Side-chain substitutions in a minibinder against a bacterial DUF2750 domain-containing protein

The starting design is an 88-residue minibinder that lays its strands and first helix against a bacterial DUF2750 domain-containing protein. All structures and changes in binding described here come from computation, not experiment.

Target sequence: MPELRQEYLDILEKREWSVSSYTDDGRVEIEWYSPAGEDFIICVGVEKFPDEVLDYSDSFDVDEHIAMWIETKQNGTHGVPGARQIVHDAEEIEKELDELAFELQEAERKLWLTGITAPSAR

Starting binder sequence: RRIIEFLGPRRTKFGYLVLIFRARDEDDPDDAIERSLVAADEQLDDEFRRRLAARLDELAAAGEISEANVDRALAALDEAAEEARRRR

Backbone model:
Amino acid sequence: MPELRQEYLDILEKREWSVSSYTDDGRVEIEWYSPAGEDFIICVGVEKFPDEVLDYSDSFDVDEHIAMWIETKQNGTHGVPGARQIVHDAEEIEKELDELAFELQEAERKLWLTGITAPSAR
Amino acid sequence: RRIIEFLGPRRTKFGYLVLIFRARDEDDPDDAIERSLVAADEQLDDEFRRRLAARLDELAAAGEISEANVDRALAALDEAAEEARRRR
């Protein structure tokens, strides 16, 4: 059963991401609490985890996230400056994904360049 | 026994250089692993190049990657570093 390397778990903990579950197909659910108070959850492969998070970050679209959030809130969210909160939340999520992805890549790069791991290693 | 091939560079939406390597089992080609090395333009310095070259040379000496693939990977890094320098 594949599990995340401790170096990656330490980064997740430092950045206040939680590991909520490991799936039977070799993926992991991680979650982060956004500034708006929403659980932001991604599910990515454990094998090549730094690459998986990088690919997720690279594909994350702020406008798509905003549109989805507006659709969800359409049913009763009001009164407070929701539009600024929605935009701010999506931008903070994008920023966190970028910073998380880069830190994970720095950790993997150190392991690889110092000879602790290799491209062929799991 | 896995053999490493350099698949080429790419850039992320934030401009990070990604050097992609694939390790494939000689006896089971379906058993392959892809790994990336990622760097920001500011990290594409002589020290990074020296470390990468040294590590790739070690893998080549162990028979894990061909010299042609080492050369291709370092050439991609050199091109990316030159592009980064021109953008400044």
């Amino acid at each position: 059963m594949p599990e995340l390397r401790q170096e990656y778990l330490d980064i997740l903990e430092k950045r206040e991401w939680s590991v909520s579950s490991y799936t039977d197909d070799g993926r992991v659910e991680i979650e982060w609490y956004s500034p708006a108070g929403e659980d932001f959850i991604i599910c990515v492969g454990v094998e090549k985890f730094p690459d998986e998070v990088l690919d997720y970050s690279d594909s994350f679209d702020v406008d798509e996230h905003i549109a989805m959030w507006i659709e969800t809130k359409q049913n009763g969210t009001h009164g407070v400056p929701g539009a600024r909160q929605i935009v701010h939340d999506a931008e903070e999520i994008e920023k966190e994904l970028d910073e998380l992805a880069f830190e994970l890549q720095e950790a993997e790069r150190k392991l690889w360049l110092t000879g602790i791991t290799a491209p062929s290693a799991r | 026994r896995r053999i490493i091939e350099f698949l080429g560079p790419r850039r992320t939406k934030f401009g990070y250089l990604v050097l992609i390597f694939r390790a494939r089992d000689e006896d089971d080609p379906d058993d392959a692993i892809e790994r990336s090395l990622v760097a920001a333009d500011e990290q594409l310095d002589d020290e990074f190049r020296r470390r990468l070259a040294a590590r790739l040379d070690e893998l080549a000496a162990a028979g894990e990657i061909s010299e042609a693939n080492v050369d291709r990977a370092l050439a991609a890094l050199d091109e990316a570093a030159e592009e980064a320098r021109r953008r400044r």

The binder's first strand and the following loop face an acidic patch, where R10 forms salt bridges with target D55 and D58, and K13 with target E94. Its third strand runs past target D51, Q105, R109 and W112. Its first helix covers target W112 and L113, and several side chains meet the target's tail, P119 to R122. Every substitution below is in the binder.

1. Y16H, I33V and S36Y together give a large predicted gain over the starting design. Binder Y36 keeps the serine's backbone hydrogen bond to target D51, while its ring lies against D51, L54 and D55 and it gains a hydrogen bond to D55. Binder H16 still touches target F102 but loses the bond to D98, and V33 stays against target R122. The added tyrosine surface is a plausible cause, though it is not tested alone. This design becomes the running best.

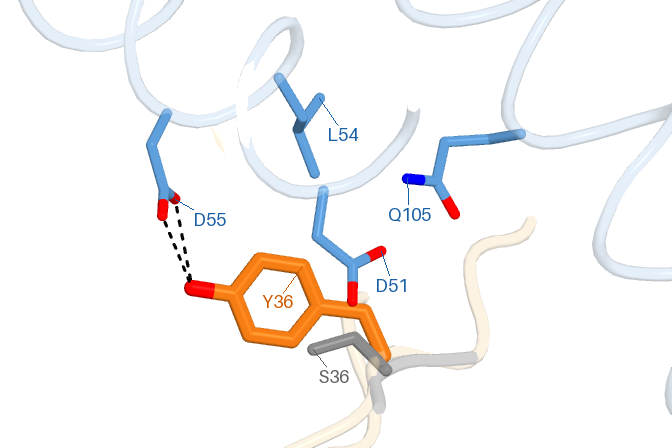
S36Y beside target D51, L54, D55 and Q105, with the old side chain gray, the new one orange and target residues blue. In every panel, a dashed line is a polar contact in that particular model; a bond that most other predictions lack is treated as absent in the text.

2. With R2Q, K13R and F14H, the design is predicted to bind worse than the running best, which stands. Binder Q2 removes a positive charge near target R122 and bonds to the S120 backbone, while R13 reproduces the lysine's contacts. H14 gives up contact with target E94 for a hydrogen bond to D98. Binder I4 and E64 also lose target S120, so the new polar bonds may not repay what is lost.

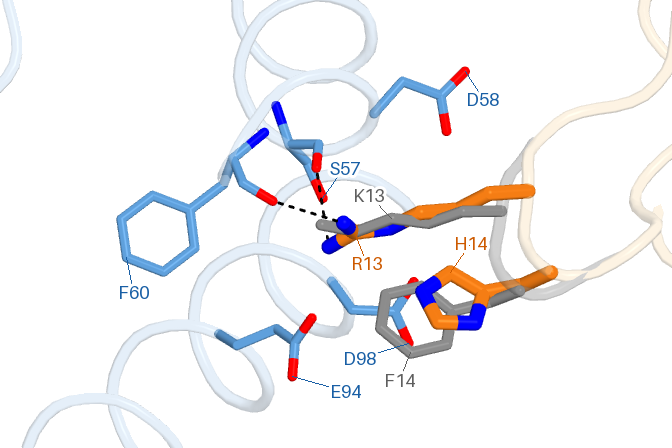
K13R and F14H with target S57, D58, F60, E94 and D98.

3. R35N, Y36S and E64D are strongly disfavored by the calculation and are dropped. No reliable placement emerges, leaving only the old contacts to interpret. Binder R35 reaches target K48, P119 and A121, Y36 covers target L54 and its neighbors, and E64 bonds to target S120. Shortening all three side chains probably removes support from several places at once.

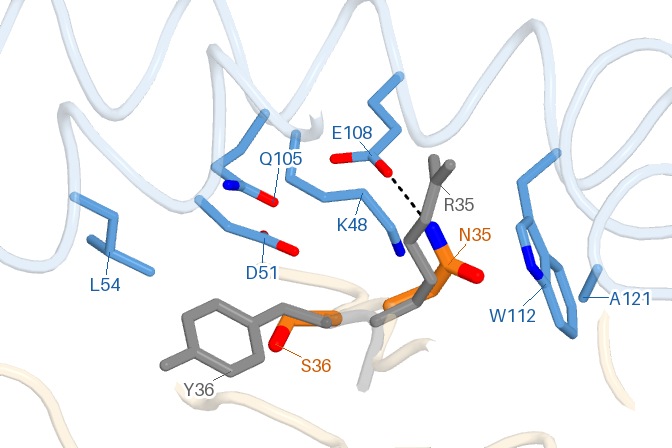
R35N and Y36S among target K48, D51, L54, W112 and A121.

4. The set V33L, R55L and L56Y brings a large predicted loss and is not kept. How this variant sits is uncertain. In the running best, binder V33 touches target R122, R55 rests against target W112 and G115 and bonds to the W112 backbone, and L56 only grazes W112. Leucine cannot make that side-chain bond and tyrosine may crowd position 56, but neither explanation is established.

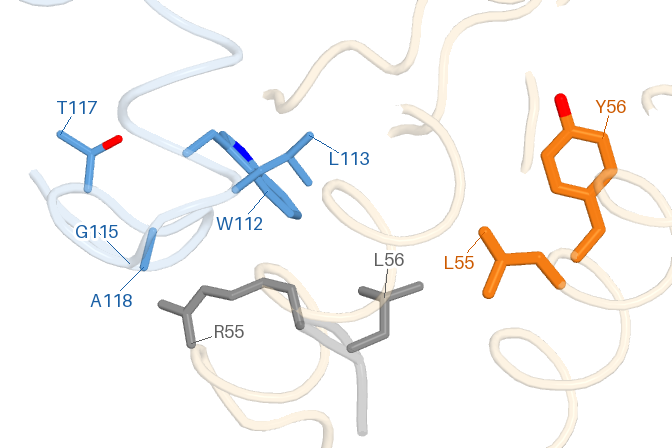
R55L and L56Y, overlaid on the earlier design's pose, near target W112, L113 and G115.

5. R10K, R11F and A40L are expected to hurt binding, so the running best is unchanged. Binder R10 pairs with target D55 and D58, whereas lysine retains only D55. Arginine's broad charged group may be better suited to spanning these carboxylates. Position 11 remains marginal, and L40 meets target F102 as alanine does, although binder H16 loses its contact with that ring.

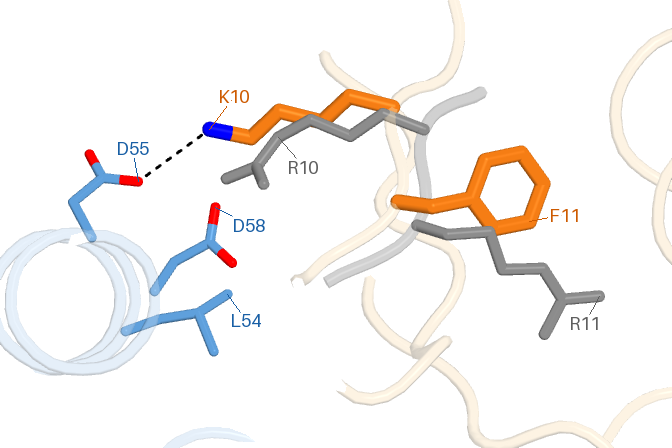
R10K and R11F opposite target L54, D55 and D58.

6. A design carrying R2I, I4V and Y36T is predicted to bind far worse and is set aside. Binder T36 hydrogen-bonds to target D51 and Q105 but lacks the tyrosine's coverage of L54 and D55. Neither I2 nor V4 holds a stable contact, whereas binder I4 lies against target P119 and S120. Small polar contacts may be a poor exchange for this lost surface.

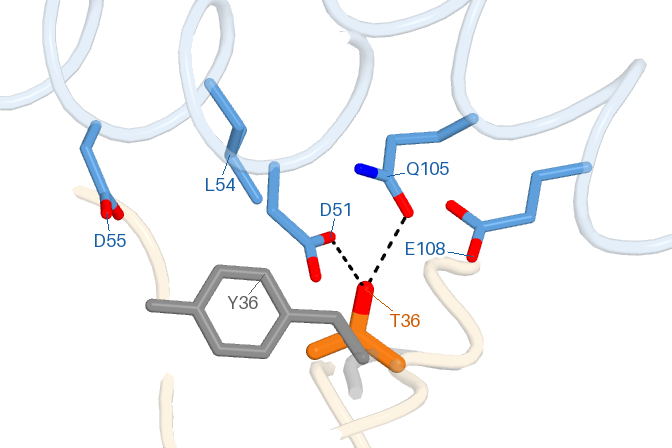
Y36T with target D51, L54, D55, Q105 and E108.

7. F48W, R51Y and L52V, all in the first helix, produce a large predicted loss and are discarded. Each original side chain touches target L113, and none of the replacements does. Binder W48 keeps only target R109, Y51 merely brushes it, and V52 has no lasting partner. Binder R55 also loses its bond to the target W112 backbone, suggesting that the helix sits less snugly.

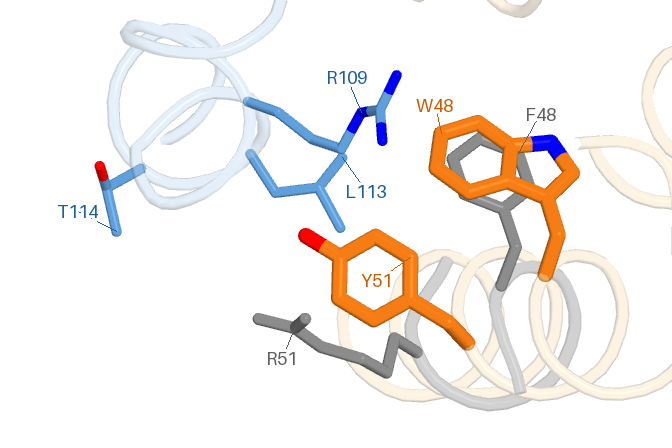
F48W and R51Y near target R109, L113 and T114.

8. H16Y, V33I and Q43E are heavily disfavored by the calculation and go no further. The two reversions keep their partners, target F102 and R122. Binder Q43 hydrogen-bonds to target E106 and R109, whereas glutamate gains a salt bridge to R109 but puts a negative charge beside E106 and leaves F102. A neutral amide may suit this mixed-charge site better, though the reversions could also contribute.

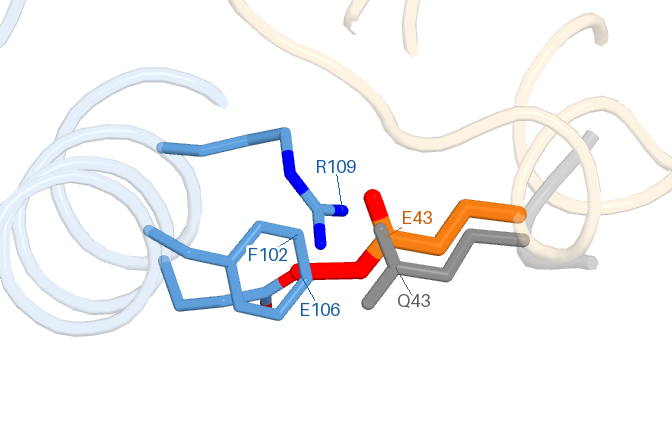
Q43E beside target F102, E106 and R109.

9. Combining R2Q, V18T and L37A is expected to hurt greatly, and the running best stands. The variant cannot be placed with confidence. Before substitution, binder L37 lies against target R109 and W112, while V18 scarcely reaches target L54 and R2 sits near target R122. Losing the leucine's hydrophobic bulk is a likely cause, although a polar threonine could also disturb the binder's sheet.

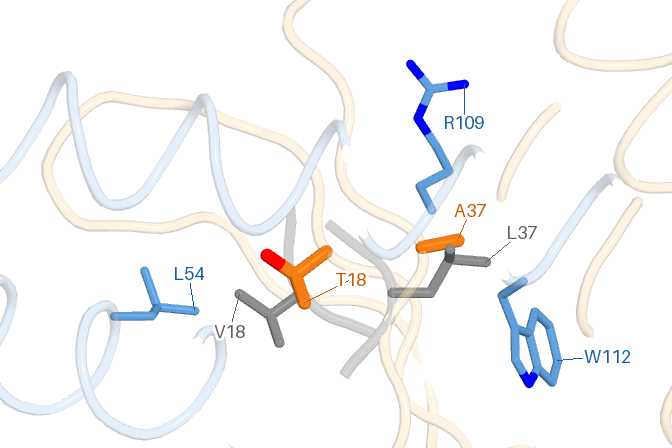
L37A and V18T with target L54, R109 and W112.

10. H16K, E34Y and F48L yield a design predicted to bind much worse, and none is retained. Its position on the target is again unresolved. The substitutions remove rings that touch target F102 (binder H16) and target R109 and L113 (binder F48), which may account for the loss. Binder E34 bonds to target K48 through its backbone, so that contact says little about the tyrosine.

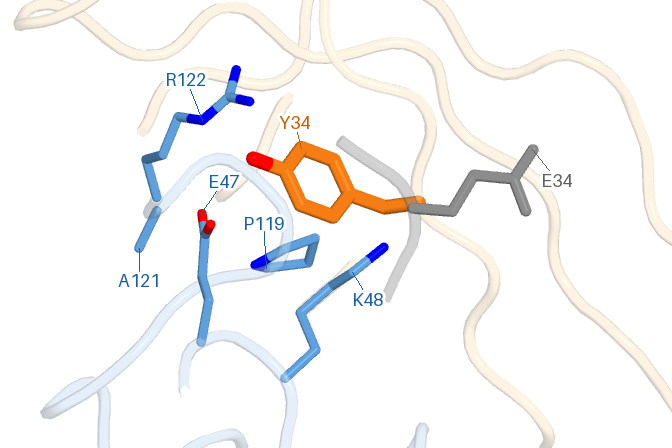
E34Y, overlaid on the earlier design's pose, near target E47, K48, P119, A121 and R122.

11. A23V, A39F and R51Q are favored by the calculation and enter the running best. Binder V23 adds target P119 to the S120 contact made by alanine, and F39 turns a glancing approach to target R109 into real packing. These larger nonpolar side chains seem to outweigh the retreat of Q51 from target L113 and the tail contacts lost by binder I4 and F21.

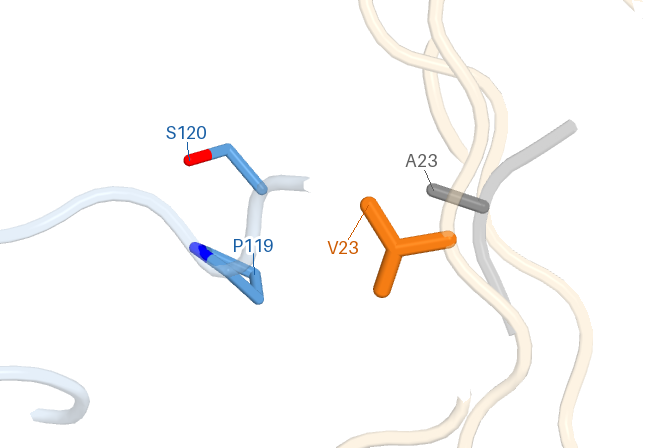
A23V beside target P119 and S120.

12. R2I, R35K and Q43M lead to a predicted loss against the new running best and are rejected. In that design, binder R35 forms salt bridges with target D51 and E108, touches K48 and bonds to the S120 backbone. Lysine keeps only E108, perhaps because it cannot spread hydrogen bonds as widely. Binder M43 also forfeits the hydrogen bonds to target E106 and R109, and I2 loses target A118.

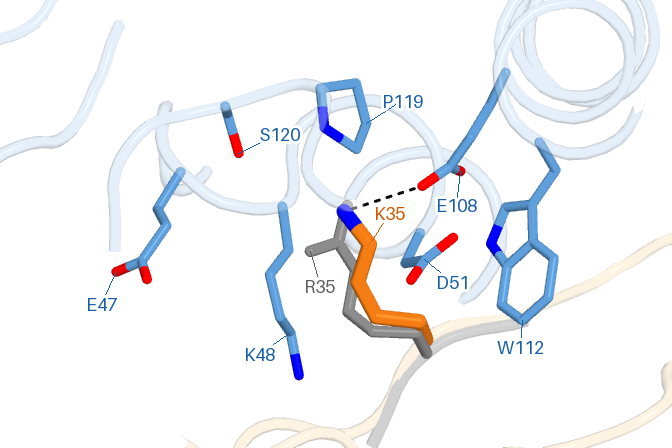
R35K among target K48, D51, E108 and S120.

13. With H16Y, F39V and A40D, binding is predicted to be worse, and the running best stays. Binder Y16 gains contact with target L54 and a hydrogen bond to D98, but V39 hardly reaches target R109. D40 still touches target F102, while binder V38 no longer does. Losing the ring at position 39 and adding a carboxylate near an acidic surface may both be costly.

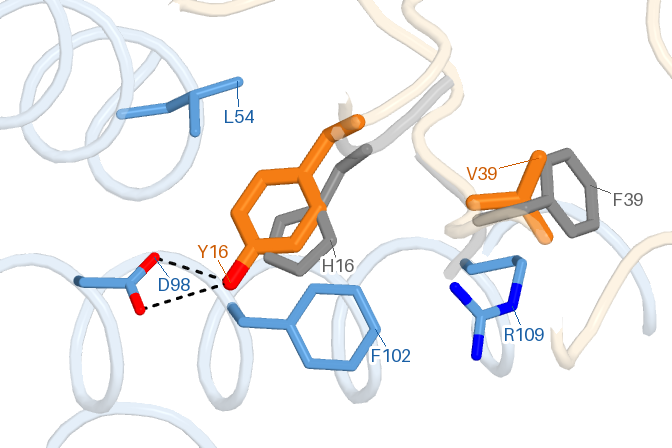
H16Y and F39V with target L54, D98, F102 and R109.

14. F14R, V33L and F39A are expected to hurt and are not carried forward. Binder R14 forms salt bridges with target E94 and D98, and L33 adds target K48 and R122 to its A121 contact. However, A39 loses target R109 and binder V38 again leaves target F102. As in design 13, a smaller residue at position 39 accompanies a loss, suggesting that the ring matters.

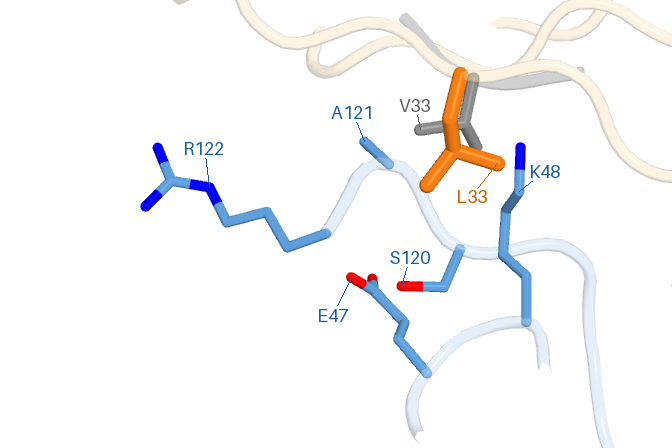
V33L near target K48, S120, A121 and R122.

15. For F14S, R35V and Q43S, the predicted loss is large, and the running best is retained. Binder V35 touches only target P119, abandoning the arginine's salt bridges and backbone bond. S43 falls short of target F102 and E106 and just skims R109. Binder S14 replaces the ring's contacts with target E94 and D98 by a hydrogen bond to D98. The lost polar networks at positions 35 and 43 offer the likeliest explanation.

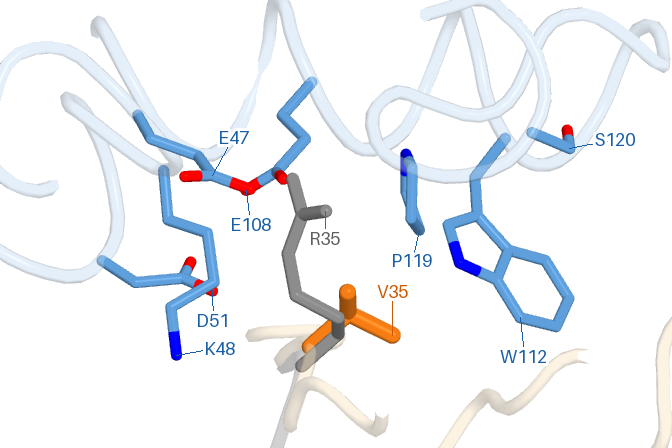
R35V among target K48, D51, E108, P119 and S120.

16. The design with F14S, D31I and R55F is predicted to bind better and becomes the running best. Binder F55 gives up the bond to the target W112 backbone but keeps W112 and L113 and extends to P119. I31 settles against target A121, which aspartate hardly reaches. Nonpolar side chains appear to suit this region. Binder S14 again bonds to target D98, and its presence here suggests that the loss in design 15 stems mainly from the other substitutions.

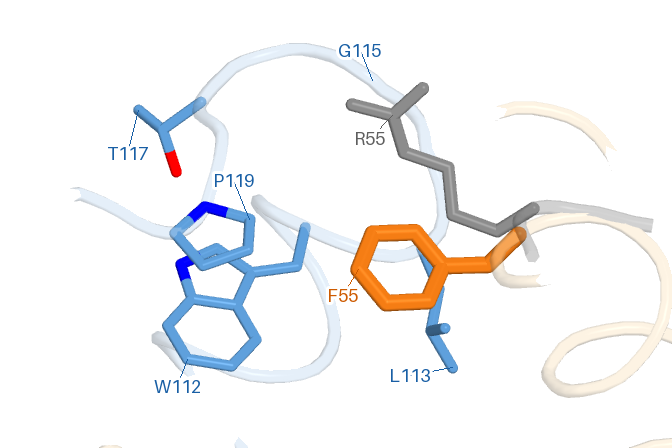
R55F with target W112, L113, G115, T117 and P119.

Design 16 is the best overall, with a confidently modelled interface and a large predicted gain over the start. It carries Y16H, I33V and S36Y from design 1, A23V, A39F and R51Q from design 11, and its own F14S, D31I and R55F.

Final binder sequence: RRIIEFLGPRRTKSGHLVLIFRVRDEDDPDIAVERYLVFADEQLDDEFRRQLAAFLDELAAAGEISEANVDRALAALDEAAEEARRRR

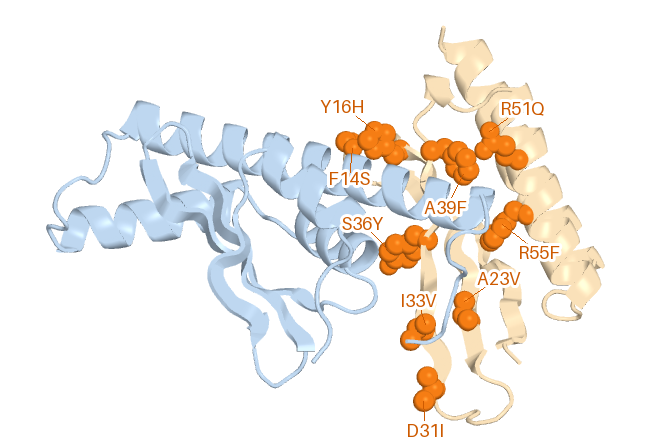
The final complex, with the target pale blue, the binder pale orange and side chains that differ from the start as orange spheres.

Because substitutions always come in groups, the preferences at single positions are inferences. The predictions favor an interface centered on the binder's third strand, with arginine at 35 between target D51 and E108, tyrosine at 36 over target L54 and D55, leucine at 37 against target R109 and W112, and phenylalanine at 39 on R109.

Around this strand, they favor binder R10 and K13 facing the acidic target residues D55, D58 and E94, histidine at 16 against target F102, and a neutral glutamine at 43 between target E106 and R109. Toward the target's C-terminal end they favor nonpolar surface, with binder F48 on target R109, F55 across target W112, L113 and P119, and V23, I31 and V33 along the tail.

The calculation disfavors designs that shrink binder positions 35, 36, 37 or 39, replace the bridging arginines at 10 and 35 with lysine, place an acid beside target E106, or strip the binder helix of its contacts with target L113. A new salt bridge or hydrogen bond elsewhere is not expected to make up for such losses.